# Minibinder design against holo-[acyl-carrier-protein] synthase

The target is holo-[acyl-carrier-protein] synthase from Oceanospirillaceae.

Target sequence: MVDRPVPGCTAPGFSVAGGETLLTAAGVGTDLLAVGRIKEAYERHSERLVKRLLTPAEQQAFSQHPDPINYLAKAFSAKEALAKALGTGIASGVSFQDFSIQRDRVGKPLVHVSGRAEEIMRSVDERAQLLLSLSDDDGWIQAFSVLALVPDASSN

Starting binder: GEEEEEEREERADDAYFRMLAVFWSRYPFPAKEMVTRVRDAMSEQALELVRAGELDDDEIVRTLVRRAEAMIQ

The predicted pose of the binder on its target:
Amino acid sequence: MVDRPVPGCTAPGFSVAGGETLLTAAGVGTDLLAVGRIKEAYERHSERLVKRLLTPAEQQAFSQHPDPINYLAKAFSAKEALAKALGTGIASGVSFQDFSIQRDRVGKPLVHVSGRAEEIMRSVDERAQLLLSLSDDDGWIQAFSVLALVPDASSN
Amino acid sequence: GEEEEEEREERADDAYFRMLAVFWSRYPFPAKEMVTRVRDAMSEQALELVRAGELDDDEIVRTLVRRAEAMIQ
Repeated sequence: MVDRPVPGCTAPGFSVAGGETLLTAAGVGTDLLAVGRIKEAYERHSERLVKRLLTPAEQQAFSQHPDPINYLAKAFSAKEALAKALGTGIASGVSFQDFSIQRDRVGKPLVHVSGRAEEIMRSVDERAQLLLSLSDDDGWIQAFSVLALVPDASSN
Repeated sequence: GEEEEEEREERADDAYFRMLAVFWSRYPFPAKEMVTRVRDAMSEQALELVRAGELDDDEIVRTLVRRAEAMIQ
């Protein structure tokens, strides 16, 4: 939405709310995971774990990833946090397959929500979004998620 | 038949991995030996509960969690 102005560009103006962005948190979820647990589970269950945990698109990324165990651990922890933020956990029809975690051009995680998880998210608010942050250190993954309600701009 | 048993095995896998997720979230620091014992016992029990046909999937997961918690006491 920028009607304008790009320096050196006279395109129609844009409206930038340079001030306050208001988000309402309708849910939060976190997960703390030792990477070694995923390593042991993968050693025992191998493709069963991958098939259960990752969407087909994520499985493609996994197969080419230089650190596949770390990739799995981040996916597992992320999906736990996302489902907790929805209020269900991986339950009530919400599955690991309902979340696909991808990266944009600068490496920021993007969450695609589908299936039952999407139905629940939309039932909270049409504009609801699941936000995700991941950290890892010394063999641990921490995932943090917020179910955010974005205010309707037309409410002026 | 063979399709029904494959479906039961898939449901058992789902319940088992869902149980692991709950258990790991609640008990991030249990001894490795205990985690291994819980994991091994619950995989077999998940299939047994599915085959019994008396519980829905959420009930199966709750049952597995309860049993896993009993093992670590």

All structures and binding outcomes here are predictions from modelled interfaces, not measurements.

1. R18N and F29Y, placed in the starting binder, shift predicted binding very unfavorably. In the binder's first helix, Arg18 rests on target Ile90 and Ala91 and hydrogen-bonds to the Ile90 backbone, while Phe29, in the following loop, lies against target Trp140. The candidate has no reliable docked position, so neither edit can be singled out. The starting binder remains the incumbent.

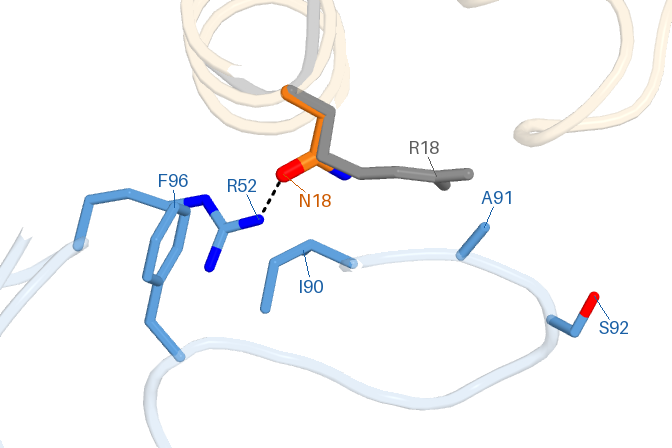
R18N near target Ile90 and Ala91, with the old side chain gray, the new one orange and target residues blue. The close-ups each come from a single predicted structure, whose polar contacts are dashed; the description keeps to bonds found in a majority of the models.

2. Here R39M is examined, and predicted binding is enhanced. Arg39, in the binder's second helix, forms a salt bridge with target Glu40 but also presses against the like-charged target Arg44. Methionine packs against target Glu40, Ala41 and Arg44, suggesting that neutral packing without repulsion is worth more than the salt bridge. This candidate becomes the incumbent.

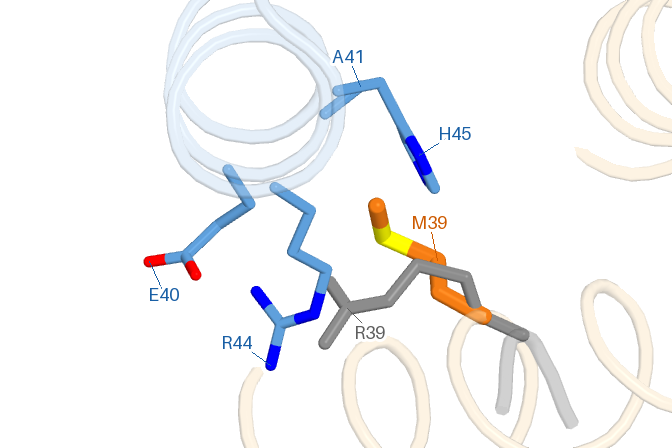
R39M beside target Glu40, Ala41 and Arg44.

3. M19F and W24F together appear beneficial to predicted binding. Both lie in the first helix, where position 19 makes no persistent target contact before or after. Phe24 keeps the tryptophan's partners, target Leu33, Arg37, Ile38 and Phe76, so a smaller ring may suit this largely hydrophobic patch. Elsewhere, binder Ala21 gains contact with target Phe96, and binder Asp14 loses its salt bridge to target Arg52. Credit cannot be divided, and both edits are kept.

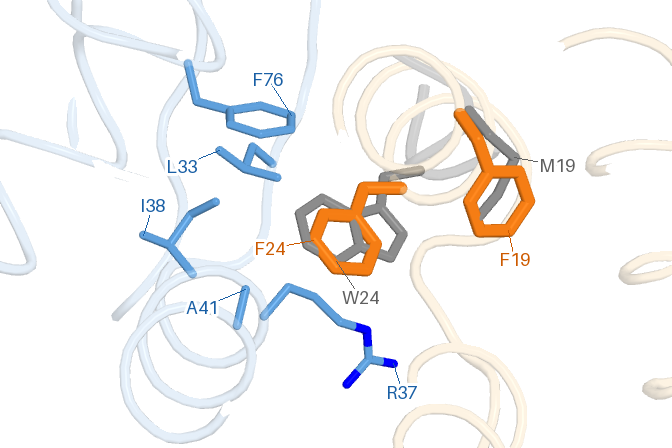
W24F and M19F, with target Leu33, Arg37, Ile38 and Phe76.

4. Adding E10D and D13P is expected to make binding much weaker. In the incumbent's first helix, Glu10 and Asp13 form salt bridges with target Arg52 and Arg48, respectively. The candidate cannot be placed with confidence. Proline removes a charge and may distort the helix, while the shorter Asp10 might not reach its partner.

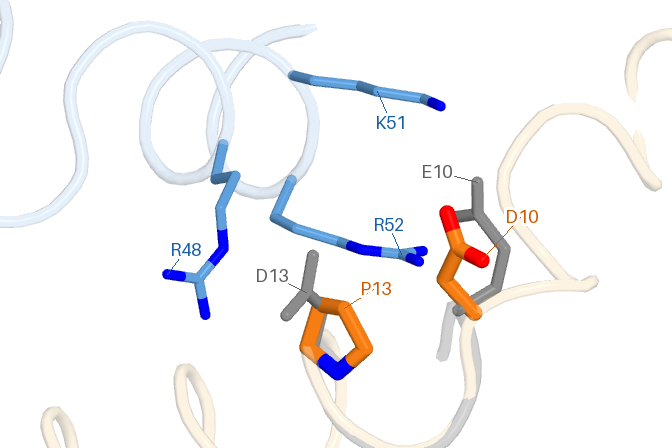
E10D and D13P overlaid on the incumbent's pose, near target Arg48, Lys51 and Arg52.

5. With F17L and D40L, the binder is predicted to bind far less avidly. Binder Phe17 nestles among target His45, Arg48, Leu49 and Arg52, and Asp40, in the second helix, pairs with target Arg44. No dependable complex emerges. Losing the broad aromatic surface, the salt bridge or both could be responsible.

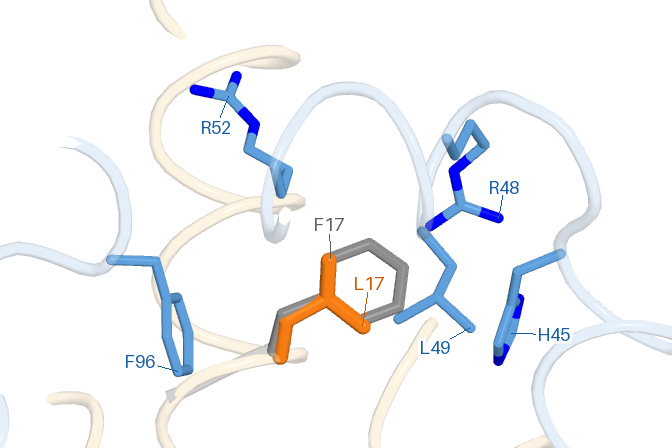
F17L overlaid on the incumbent's pose, among target His45, Arg48, Leu49 and Arg52.

6. Taken together, D40P and D58T strongly disfavor modelled binding. The first removes the acid facing target Arg44 and puts proline into a helix. The second replaces a third-helix residue that hydrogen-bonds to the backbone of target Ser92. Either could matter, and the candidate's placement is too uncertain to tell.

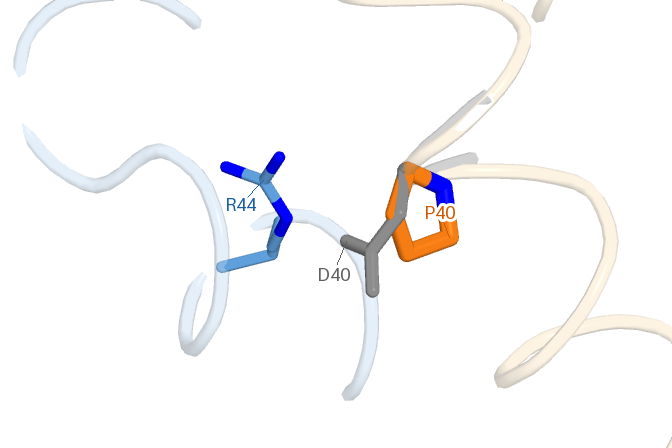
D40P overlaid on the incumbent's pose, beside target Arg44.

7. F17E, placed in the incumbent, shifts predicted binding unfavorably. The binder docks differently, with Glu17 contacting target Gly29 and Thr30 and forming a salt bridge with target Lys84. Although arginines flank the original site, it seems to prefer a ring against their hydrocarbon stems to an opposite charge.

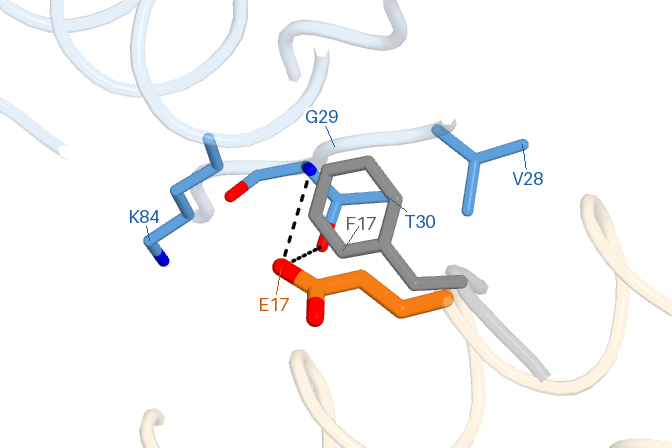
F17E near target Gly29, Thr30 and Lys84, with the old binder overlaid on the new pose.

8. Here D14K and K32E are examined, and predicted binding is greatly diminished. In the incumbent, Asp14 only grazes target Arg52, and Lys32, in the second helix, leans on target Glu40. The candidate finds no convincing orientation. Each reversal would bring like charges together, a plausible source of the loss.

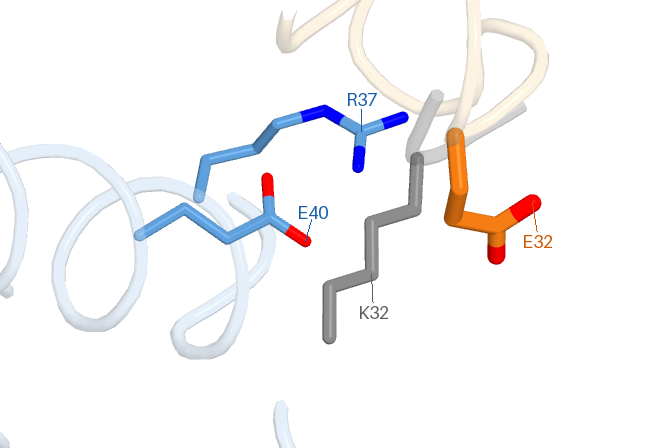
K32E overlaid on the incumbent's pose, near target Arg37 and Glu40.

9. P30L appears beneficial to computed binding. This loop position hydrogen-bonds through its backbone to target Arg37 with either side chain. Binder Tyr27 regains a backbone bond to that arginine, and binder Asp14 recovers its salt bridge to target Arg52, although binder Pro28 loses contact with target Trp140. Replacing the rigid proline may let the loop settle more comfortably. The edit is carried forward.

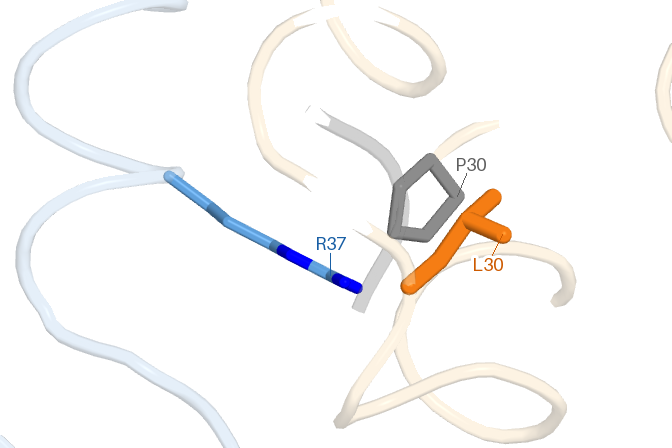
P30L beside target Arg37.

10. Adding R18E and V35D is expected to make binding much weaker. Glu18 loses the arginine's hydrogen bond to the backbone of target Ile90 and only brushes that loop. In the second helix, Asp35 trades the valine's packing against target Arg37 for a salt bridge. The new ion pair apparently cannot make up for what is lost.

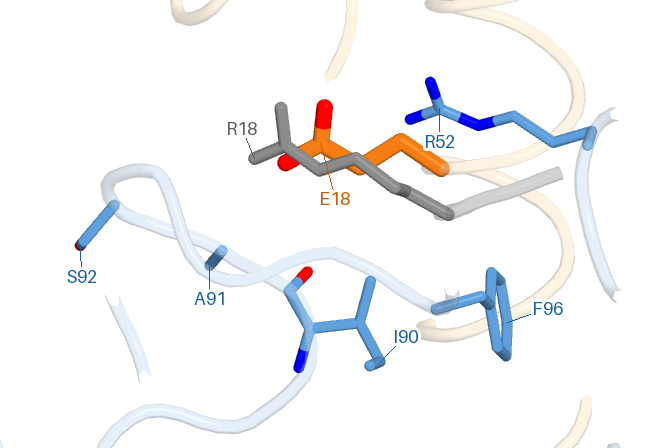
R18E near target Arg52, Ile90 and Ala91.

11. With R18K and Y27R, the binder is predicted to bind far less avidly. Lys18 still touches target Ile90 but lacks the hydrogen bond to its backbone. In the binder's loop, Arg27 retains the backbone bond to target Arg37 while adding a positive charge near it. The missing guanidinium at position 18 may matter, but so may the loop edit.

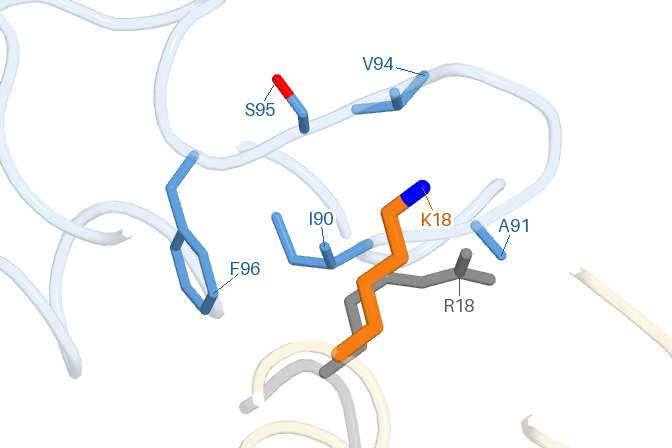
R18K near target Ile90, Ala91 and Phe96.

12. Taken on its own, S43P strongly disfavors predicted binding. Binder Ser43 has only glancing contact with target His45, which hardly explains why the candidate cannot be reliably docked. Proline lacks the backbone hydrogen that helices use for bonding, so disruption of the second helix is a likelier cause.

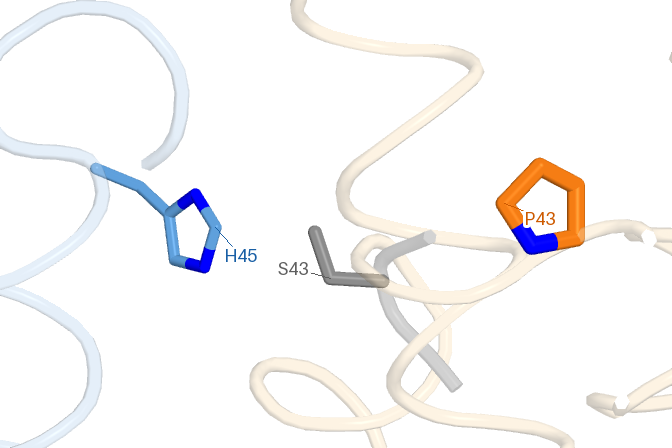
S43P overlaid on the incumbent's pose, beside target His45.

13. F17Q and F24Y, placed in the incumbent, shift modelled binding very unfavorably. Both add polarity where the first helix packs against the target: position 17 by target Leu49, and position 24 by target Leu33, Ile38 and Phe76. Burying an amide or hydroxyl may be costly, though there is no trustworthy complex to inspect.

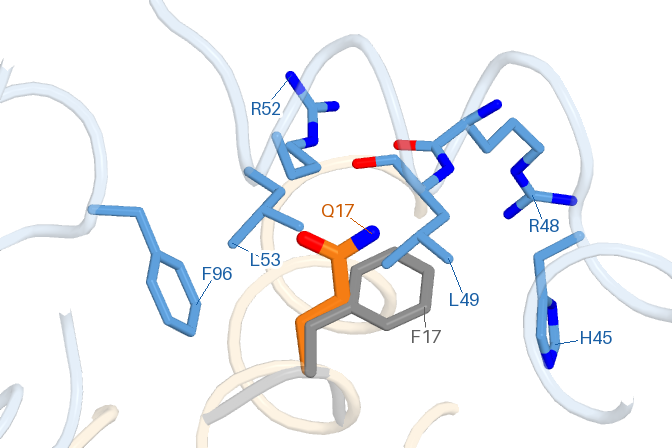
F17Q overlaid on the incumbent's pose, among target His45, Arg48, Leu49 and Arg52.

14. Here D13Q is examined, and predicted binding is sharply diminished. Neutral glutamine cannot reproduce the salt bridge from binder Asp13 to target Arg48, and the candidate's position is unresolved. Since glutamine generally suits helices, the lost charge is the more probable explanation.

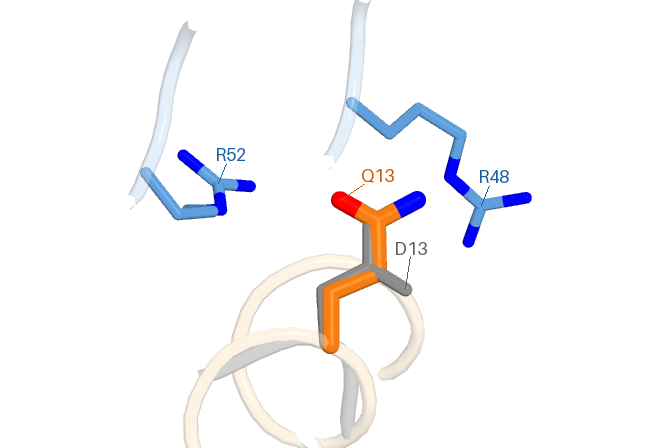
D13Q overlaid on the incumbent's pose, near target Arg48 and Arg52.

15. E10Q and F24R appear highly detrimental to computed binding. The first neutralizes a binder residue lying against target Arg52. The second would put a positive charge into the hydrophobic patch beside target Arg37. Both are chemically plausible penalties, but no credible arrangement is found to show new contacts.

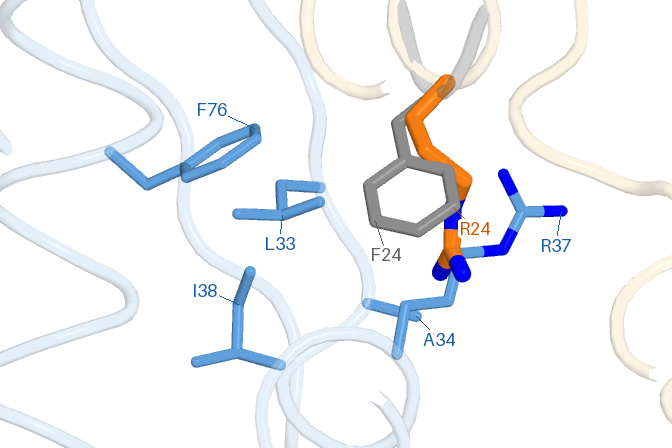
F24R overlaid on the incumbent's pose, among target Leu33, Arg37, Ile38 and Phe76.

16. Adding A15V and T36N is expected to make binding tighter. Position 15, in the first helix, has no lasting target contact in either form. In the second helix, Thr36 merely skims target Glu40 and Arg44, whereas Asn36 sits against Glu40. Binder Phe24 also gains a backbone hydrogen bond to target Arg37. These contacts may contribute, although neither edit is isolated. Both are kept.

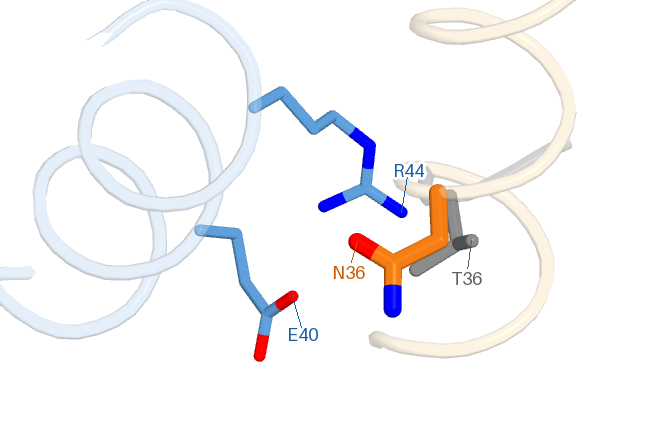
T36N beside target Glu40 and Arg44.

Candidate 16 is the best design overall. It carries A15V, M19F, W24F, P30L, T36N and R39M, and is predicted to bind far better than the starting binder, with a confidently modelled interface.

Final binder: GEEEEEEREERADDVYFRFLAVFFSRYPFLAKEMVNRVMDAMSEQALELVRAGELDDDEIVRTLVRRAEAMIQ

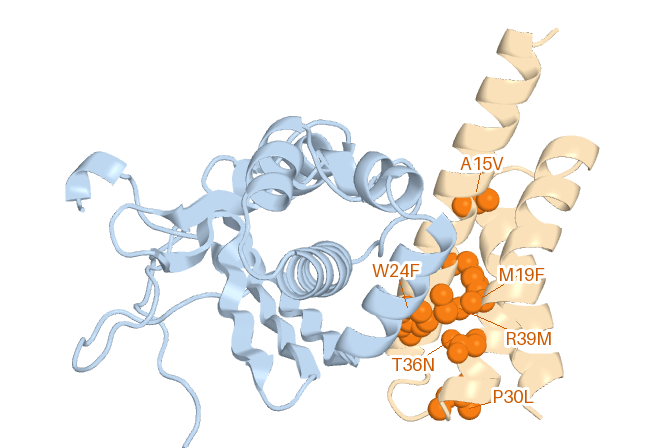
The final complex, with the target pale blue, the binder pale orange and side chains that differ from the start as orange spheres.

The predictions favor a first helix with two aromatic anchors: Phe17 among target His45, Arg48, Leu49 and Arg52, and Phe24 against target Leu33, Arg37 and Phe76. They also favor acids facing the target's arginines, most clearly binder Asp13 at Arg48. Binder Asp14 at target Arg52 and binder Asp40 at target Arg44 fit that pattern, while binder Arg18 and Asp58 hydrogen-bond to the backbone of target Ile90 and Ser92. Those four positions, like 24, are edited only in pairs, so their individual importance is less certain.

Elsewhere, the models prefer neutral methionine to arginine at binder position 39, and leucine to proline at 30, in a loop that offers its backbone to target Arg37. They argue against polar replacements for the aromatic anchors, like charges facing each other across the interface, and new prolines in the binder's helices.